# Mutating a minibinder against a Hydrocarboniphaga effusa thioesterase

The target is a thioesterase from Hydrocarboniphaga effusa, possibly one domain of the full protein. The site consists mainly of β-strands, offering an exposed backbone edge and a neighbouring surface of mixed hydrophobic and charged side chains. All structures and effects on binding described here are computed, not measured in a laboratory.

Target sequence: MLSLVAEARSRYFASLGYDEDAVEGLATTITDVLWLYKAEAFHGDVLSVEMVADDYNKYGFDLLYRMTRKSDGREIGRGKHGIVFIDLQQRKVARVPPQFRVKADALGN

Starting binder, 86 residues: RVYTNDPTATEGIRALEEYLPGAREIRVVITDLPGGRVRIQIFVYLTDTESVYYVTEAPRRDMQAALQFAARRISDALKNPGPKNN

Co-folded model of the target and the binder:
Amino acid sequence: MLSLVAEARSRYFASLGYDEDAVEGLATTITDVLWLYKAEAFHGDVLSVEMVADDYNKYGFDLLYRMTRKSDGREIGRGKHGIVFIDLQQRKVARVPPQFRVKADALGN
Amino acid sequence: RVYTNDPTATEGIRALEEYLPGAREIRVVITDLPGGRVRIQIFVYLTDTESVYYVTEAPRRDMQAALQFAARRISDALKNPGPKNN
């Protein structure tokens, strides 16, 4: 599960043209993780992970997840990562970059 | 039926009970980290197949506020799960 969600998160940023450590000159970090299990997934199941950015604030957003089993479309779970932007040179939180928001909104929130 | 390994989490436990009345069991695990910080892990068991896992880190001084925030965040997630374009 860790590797699936981490892989999907990296793919989300990549689909916007970013490395999660280099978004418009800023890094990102996860402030909390929430995962809601809805049904059991068995070893060997093929799972699909859907993601969308939502619930923006001044310094970040939630990356929302939905995980379904491909064979029957059954929802396995949902989750969120609280994400904030960090200016590594100044070592402080930074505002959500406007260009990130434009690209994320265009992707289909 | 909230269980914890850290008895000083009392106010946060009350918030979890208040925000999550439908939970069958809640477990709160506090792990001390370097620099006066803690890792807070919360396991909420709702049914035989439905459960919530939540994790965050905070200074120990802020542990009660972090637990209170977590209670609300878990409650909100149960009402508004995941992506809305289904």
């Amino acid at each position: 599960m860790l590797s699936l969600v981490a892989e999907a998160r990296s793919r989300y940023f990549a689909s916007l043209g970013y490395d999660e450590d280099a978004v418009e000159g800023l890094a990102t970090t996860i402030t909390d993780v929430l995962w809601l299990y809805k049904a059991e997934a068995f070893h060997g199941d093929v799972l699909s992970v859907e993601m969308v950015a939502d619930d923006y604030n001044k310094y970040g957003f939630d990356l929302l997840y939905r995980m379904t089993r491909k064979s029957d479309g059954r929802e396995i779970g949902r989750g969120k990562h609280g994400i904030v932007f960090i200016d590594l040179q100044q070592r402080k939180v930074a505002r959500v970059p406007p260009q990130f928001r434009v690209k994320a909104d265009a992707l289909g929130n | 039926r909230v269980y914890t390994n850290d008895p000083t989490a009392t106010e946060g436990i009350r918030a979890l009970e208040e925000y999550l009345p439908g939970a069958r069991e809640i477990r709160v695990v506090i792990t001390d980290l370097p620099g006066g910080r803690v890792r807070i892990q919360i396991f909420v068991y709702l049914t035989d197949t439905e459960s919530v896992y939540y994790v965050t880190e905070a200074p120990r001084r802020d542990m009660q506020a972090a637990l209170q925030f977590a209670a609300r965040r878990i409650s909100d997630a149960l009402k508004n799960p995941g992506p809305k374009n289904n």

The binder's fourth strand pairs with the target's, through backbone hydrogen bonds from S51, Y53 and V55 to target Y37, W35 and V33. Its second helix lies over target D32, L34 and L36, and the following loop reaches target L64 and R78. Each candidate is built from, and compared with, the running best. Residues belong to the binder unless labelled as the target's.

## T49Q + Y54V + P83K

Loop residue T49 grazes target Y37, K38 and A39. On the strand, Y54 hydrogen-bonds to target D32 and rests against it and target L34, while P83 lies on target V52, L64, Y65 and R66. The combination is predicted to be very harmful, leaving no reliable pose. Shrinking the tyrosine and putting a charge on a largely hydrophobic patch are both plausible causes.

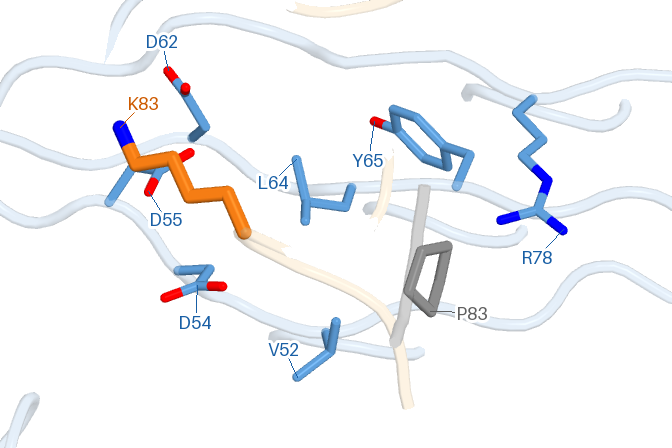
P83K laid onto the earlier design's pose near target V52, L64 and Y65, with the old side chain gray, the new one orange and target residues blue. Here and below, any dashes link polar atoms that lie close in one sampled model; some don't hold up in repeat predictions, and the text doesn't count them.

## Y54E + N85K

Y54 spans target D32 and L34, whereas N85, in the tail, has no lasting contact. This pair is predicted to be severely harmful, and the binder finds no dependable placement. Glutamate probably brings an unwelcome negative charge beside target D32, though N85K could contribute.

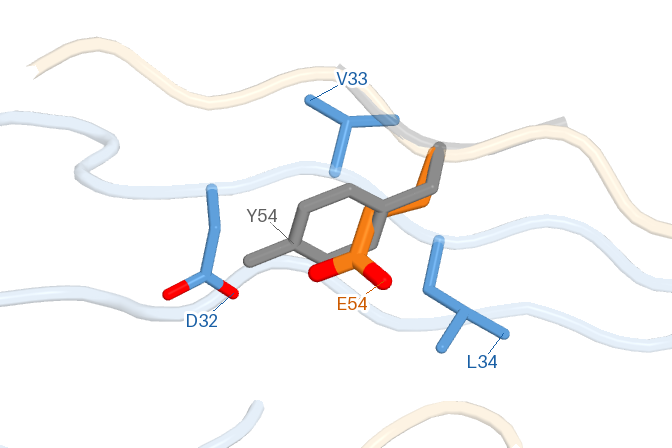
Y54E beside target D32, V33 and L34.

## R1G + Y53F + A77Y

R1 makes no steady contact, Y53 pairs with target W35 through its backbone, and the helix residue A77 touches target L34. The mutations are predicted to be helpful, and this becomes the running best. G1 stays out of contact and F53 keeps the pairing. Y77 stretches across target L34, L36, R78, G79 and K80 and hydrogen-bonds to the backbone of target G79, although P81 loses its backbone bond to target R78. The ring covering previously unused surface is the likeliest explanation, but it is not tested alone.

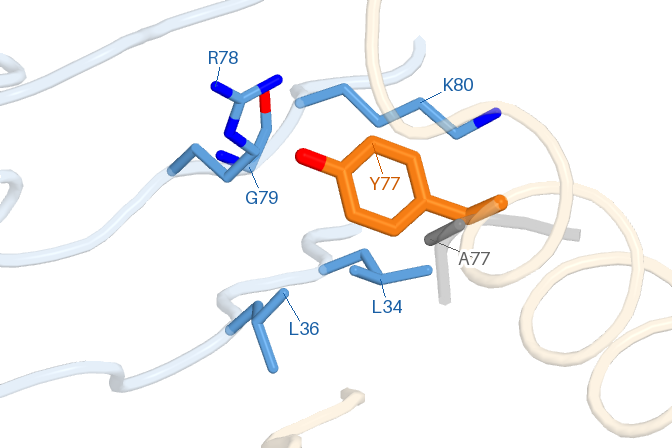
A77Y among target L34, L36, R78, G79 and K80.

## L78I

L78, on the helix, leans on target L36. Its isomer is predicted to be harmful. I78 makes no steady contact, and P81 regaining its bond to target R78 does not compensate. Isoleucine branches closer to the backbone, which probably shortens its reach and suits the helix less well.

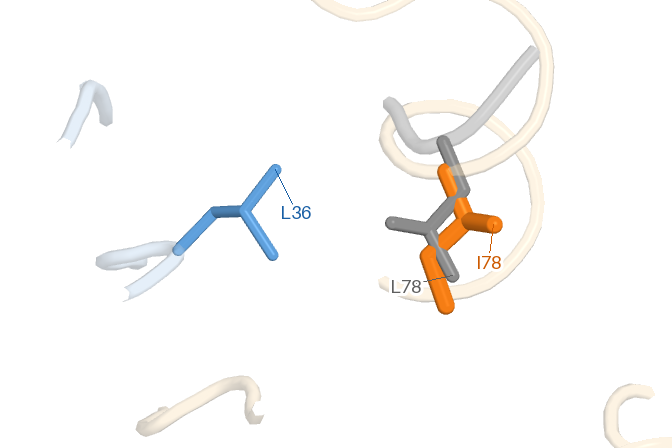
L78I next to target L36.

## L46V + R73K + Y77K

Loop residue L46 brushes target L36. R73, on the helix, forms salt bridges with target D32 and D62 close to the like-charged target K80, and Y77 covers the surface from target L34 to K80. A harmful effect is predicted. V46 loses contact, and K73 keeps the bridge to target D62 but not to D32. K77 gains a bridge to target D55, yet retains only target L34 from the ring's footprint. Lysine seems a poor substitute for either a forked guanidinium or a broad ring.

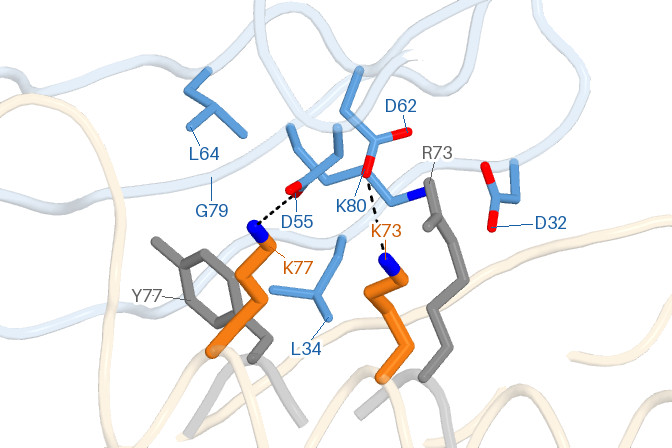
Y77K and R73K near target D32, L34, D55, D62 and K80.

## P83L

In the running best, P83 touches target V52 and L64. Leucine is predicted to be helpful and is carried forward. It keeps those contacts and extends to target Y65 and R66, while G82 gains a backbone hydrogen bond to target R78. A longer hydrophobic side chain probably fills this patch better, and removing proline may let the loop settle.

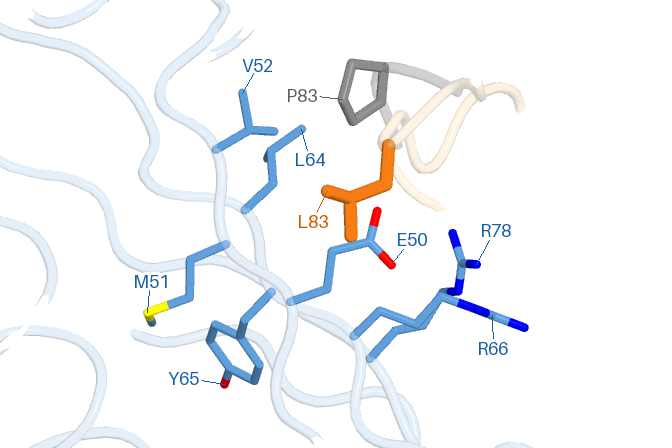
P83L with target V52, L64, Y65, R66 and R78.

## S51W + P81E

S51 pairs with the backbone of target Y37, and loop residue P81 rests on target R78. Together the mutations are predicted to be harmful. W51 adds side-chain contact with target Y37 and E81 forms a salt bridge with target R78, but G82 loses its hydrogen bond and L83 leaves target V52 and L64. The disturbed loop apparently costs more than the new contacts return.

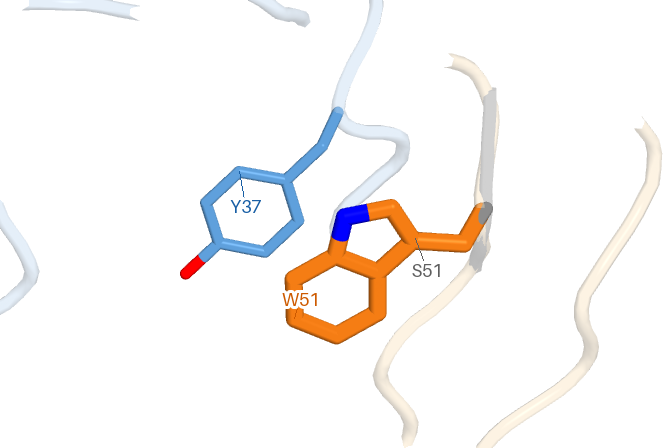
S51W beside target Y37.

## E50K + F69L

E50, just before the strand, lies against target K38, and F69 on the helix skims target D32. The prediction for this candidate is harmful. K50 shifts to target L36, L69 makes no steady contact, and R73 loses its packing against target D32 and K80. Reversing the charge beside a target lysine may be unfavorable, and the phenylalanine may have helped position R73.

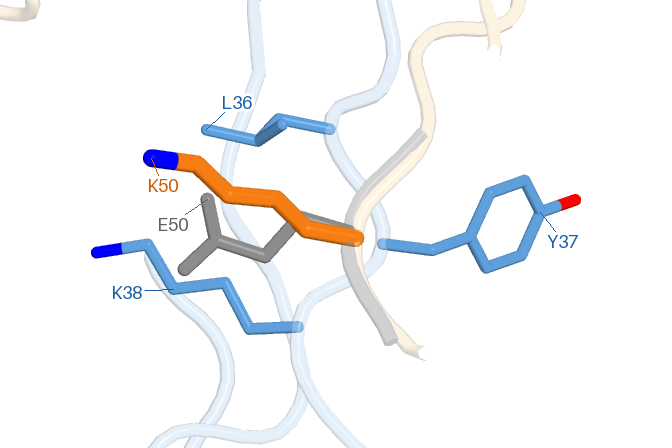
E50K near target L36, Y37 and K38.

## F53A + Y77F + P81V

F53 pairs with target W35, Y77 combines broad packing with a bond to target G79, and P81 touches target R78. This set is predicted to be harmful. A53 still pairs, F77 keeps the packing without the hydrogen bond, and V81 adds target L36. Elsewhere, V55 loses packing on target V33, G82 its bond to target R78, and L83 its contact with target V52. The missing hydroxyl may matter, but so may a less well supported strand or loop.

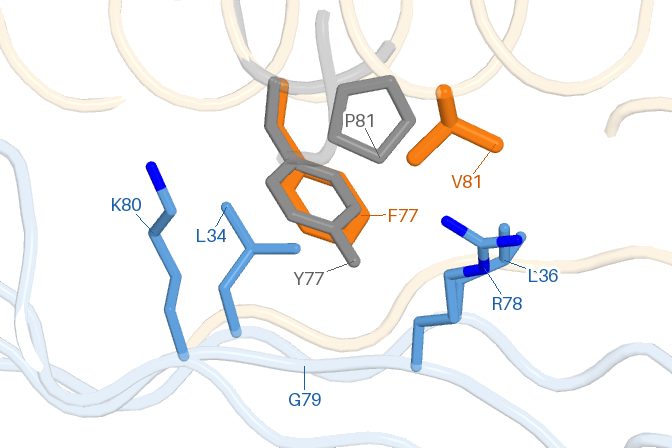
Y77F and P81V against target L34, L36, R78, G79 and K80.

## F53M + I74M + L83N

F53 bonds to the backbone of target W35, helix residue I74 only just reaches target L34, and L83 covers the patch around target L64. Changing all three is predicted to be harmful. The methionines behave much like their predecessors, but N83 has no steady contact, and V55 and R73 lose packing. K84 picks up a salt bridge with target D55. A small polar amide abandoning the hydrophobic patch is the most evident suspect.

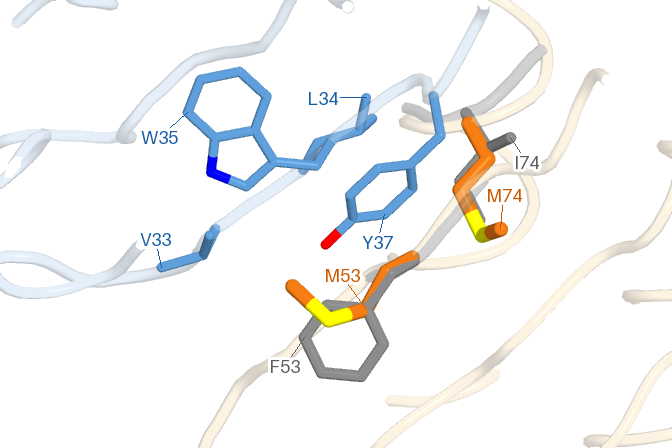
F53M and I74M near target V33, L34, W35 and Y37.

## Y77A + G82R

Y77 lies across the target's strands, and G82 bonds to target R78 through its backbone. The outcome is predicted to be harmful. A77 touches only target L34. R82 keeps the backbone bond, bridges to target D54 and takes up target L64, while L83 moves from target V52 and L64 to R78 and G79. The new salt bridge probably cannot repay the lost ring and the displaced leucine.

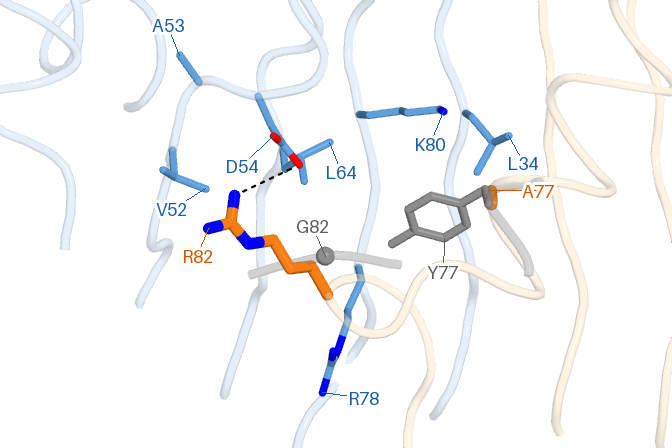
Y77A and G82R with target L34, D54, L64, R78 and K80.

## V55T + T56K

On the strand, V55 pairs with and leans on target V33. T56 touches target D32 and hydrogen-bonds to the backbone of target T31. These mutations are predicted to be helpful, and both enter the running best. T55, similar in shape to valine, preserves its contacts. K56 gives up the hydrogen bond but stays against target D32, and I74 closes onto target L34. Positive charge near the aspartate may help, although no salt bridge appears and the contacts do not fully explain the gain.

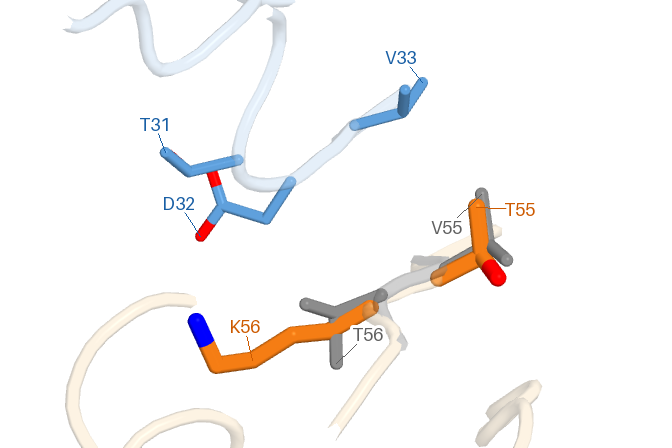
V55T and T56K along target T31, D32 and V33.

## L83F

L83 sits on target V52, L64, Y65 and R66. Phenylalanine is predicted to be harmless, with no clear gain, so leucine stays. The ring additionally reaches target E50 and M51, while the binder's own E50 loses contact with target K38. The patch seems to accept either large hydrophobic residue without rewarding extra coverage.

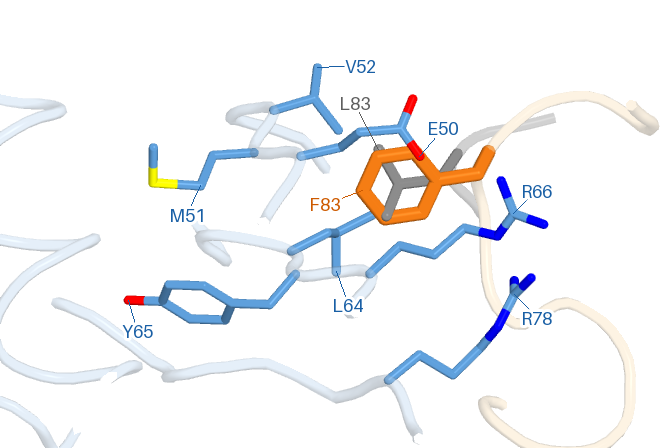
L83F over target E50, M51, V52, L64, Y65 and R66.

## N85S

N85 now grazes target R66 and R78. The swap is predicted to be neutral, and the running best is unchanged. Serine just brushes target R66, consistent with a peripheral position that contributes little.

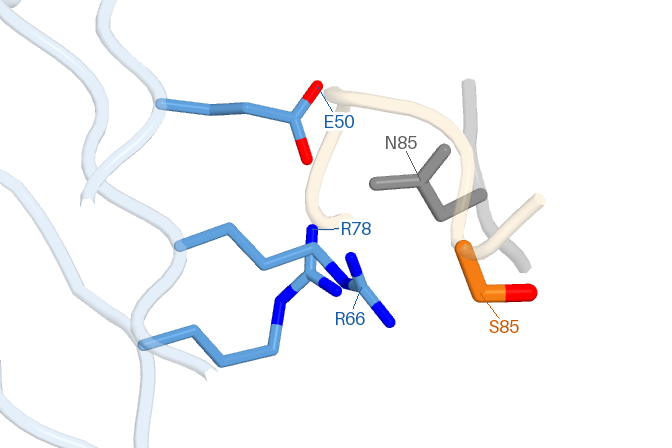
N85S near target E50, R66 and R78.

## R73P

R73 bridges target D32 and D62 and lies along target K80. Proline here is predicted to be strongly harmful. The salt bridges vanish, leaving a faint contact with target L34, while I74 comes off that leucine and Y77 leaves target L36. Proline lacks the amide hydrogen a helix needs, so distortion probably compounds the loss of charge.

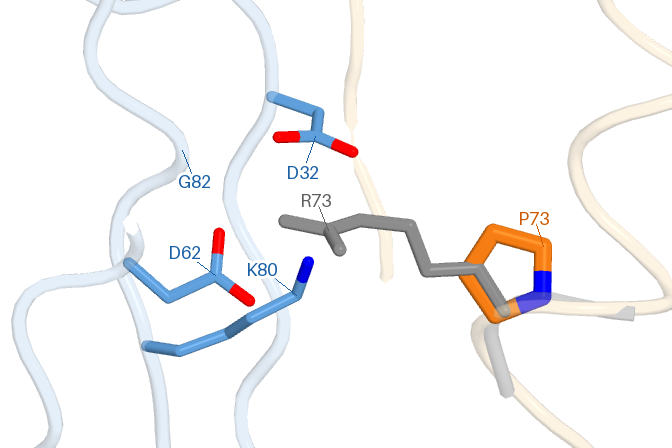
R73P with target D32, D62 and K80.

## P81F

P81 rests on target R78, just past the helix. The model predicts a very harmful effect. F81 adds target L36 and K38, but I74 loses target L34, Y77 loses target G79, and G82 loses its bond to target R78. As with glutamate and valine here, the loop's hydrogen bond disappears, suggesting that proline helps hold a useful shape.

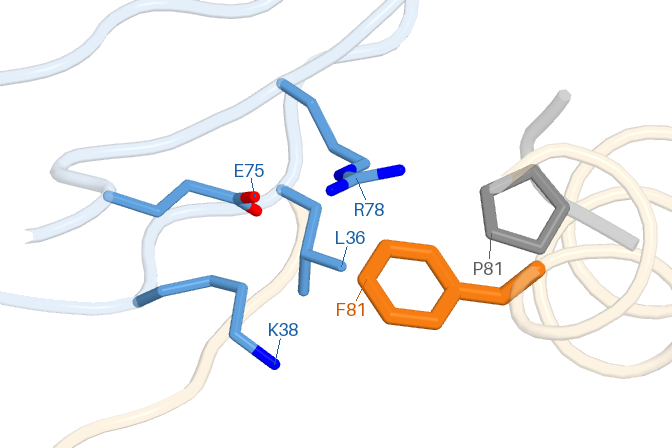
P81F near target L36, K38, E75 and R78.

## Y54F + K56R + I74Q

Y54 hydrogen-bonds to target D32 while covering target L34, K56 touches target D32, and I74 meets target L34. This candidate's mutations are predicted to be markedly harmful. All three replacements keep their packing, but F54 cannot make the hydrogen bond, and E50 loses target K38. The absent hydroxyl and a polar glutamine against leucine are reasonable suspects, though such modest contact changes hardly explain so large a drop.

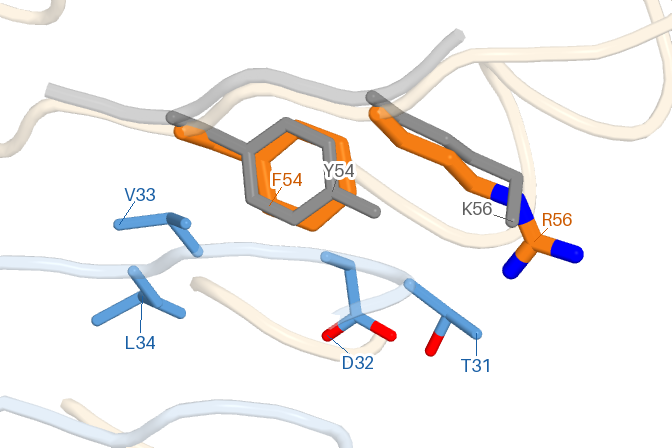
Y54F and K56R beside target T31, D32, V33 and L34.

## F69M + R73F + L78S

Along the helix, F69 skims target D32, R73 bridges target D32 and D62, and L78 now only brushes target L36. The predicted effect is severely harmful. M69 makes no steady contact, S78 remains marginal, and F73 touches target K80 but cannot form salt bridges. I74 loses target L34, and Y77 trades target L36 and R78 for L64. Losing the arginine probably unseats the helix, perhaps aided by the smaller, polar serine.

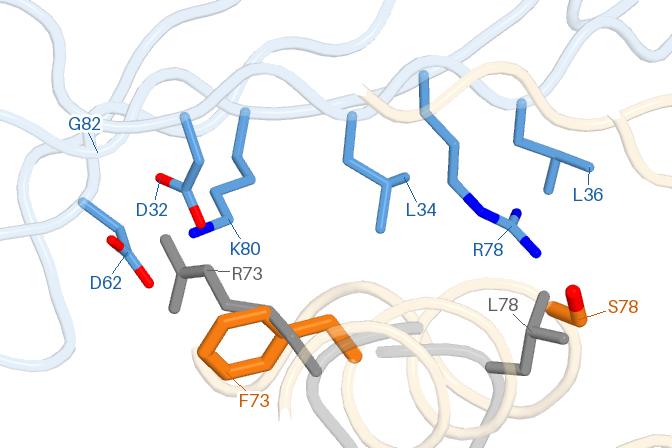
R73F and L78S among target D32, L34, L36, D62, R78 and K80.

## The final design

The overall best carries R1G + Y53F + V55T + T56K + A77Y + P83L. It is predicted to bind far better than the start, with a confidently modelled interface.

Final sequence: GVYTNDPTATEGIRALEEYLPGAREIRVVITDLPGGRVRIQIFVYLTDTESVFYTKEAPRRDMQAALQFAARRISDYLKNPGLKNN

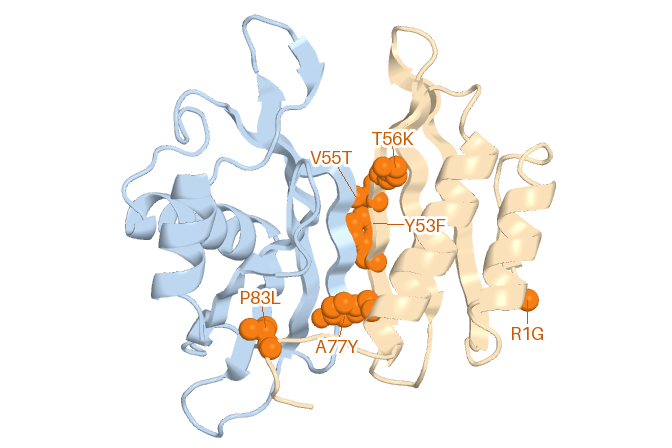
The final complex, with the target pale blue, the binder pale orange and side chains that differ from the start as orange spheres.

## What this target wants

The predictions favor a strand paired through positions 51, 53 and 55 with target Y37, W35 and V33. Tyrosine at 54 both bonds to target D32 and covers target L34. Every candidate replacing it fares much worse, though each carries other mutations. Threonine at 55 and lysine at 56 are favored as a pair.

On the helix, they favor arginine at 73 for target D32 and D62, and tyrosine at 77 to span target L34 to K80 and bond to the backbone of target G79. Isoleucine at 74 supplies hydrophobic contact with target L34, and leucine is preferred to isoleucine at 78. In the loop, proline at 81 and glycine at 82 appear to position a large hydrophobic residue at 83, leucine or phenylalanine, on target V52, L64, Y65 and R66.

The predictions argue against proline at 73, bulk at 81, polar residues at 83 and, less certainly, positive charge at 50. They also discourage adding a salt bridge or extra contact at the expense of the existing helix and loop packing.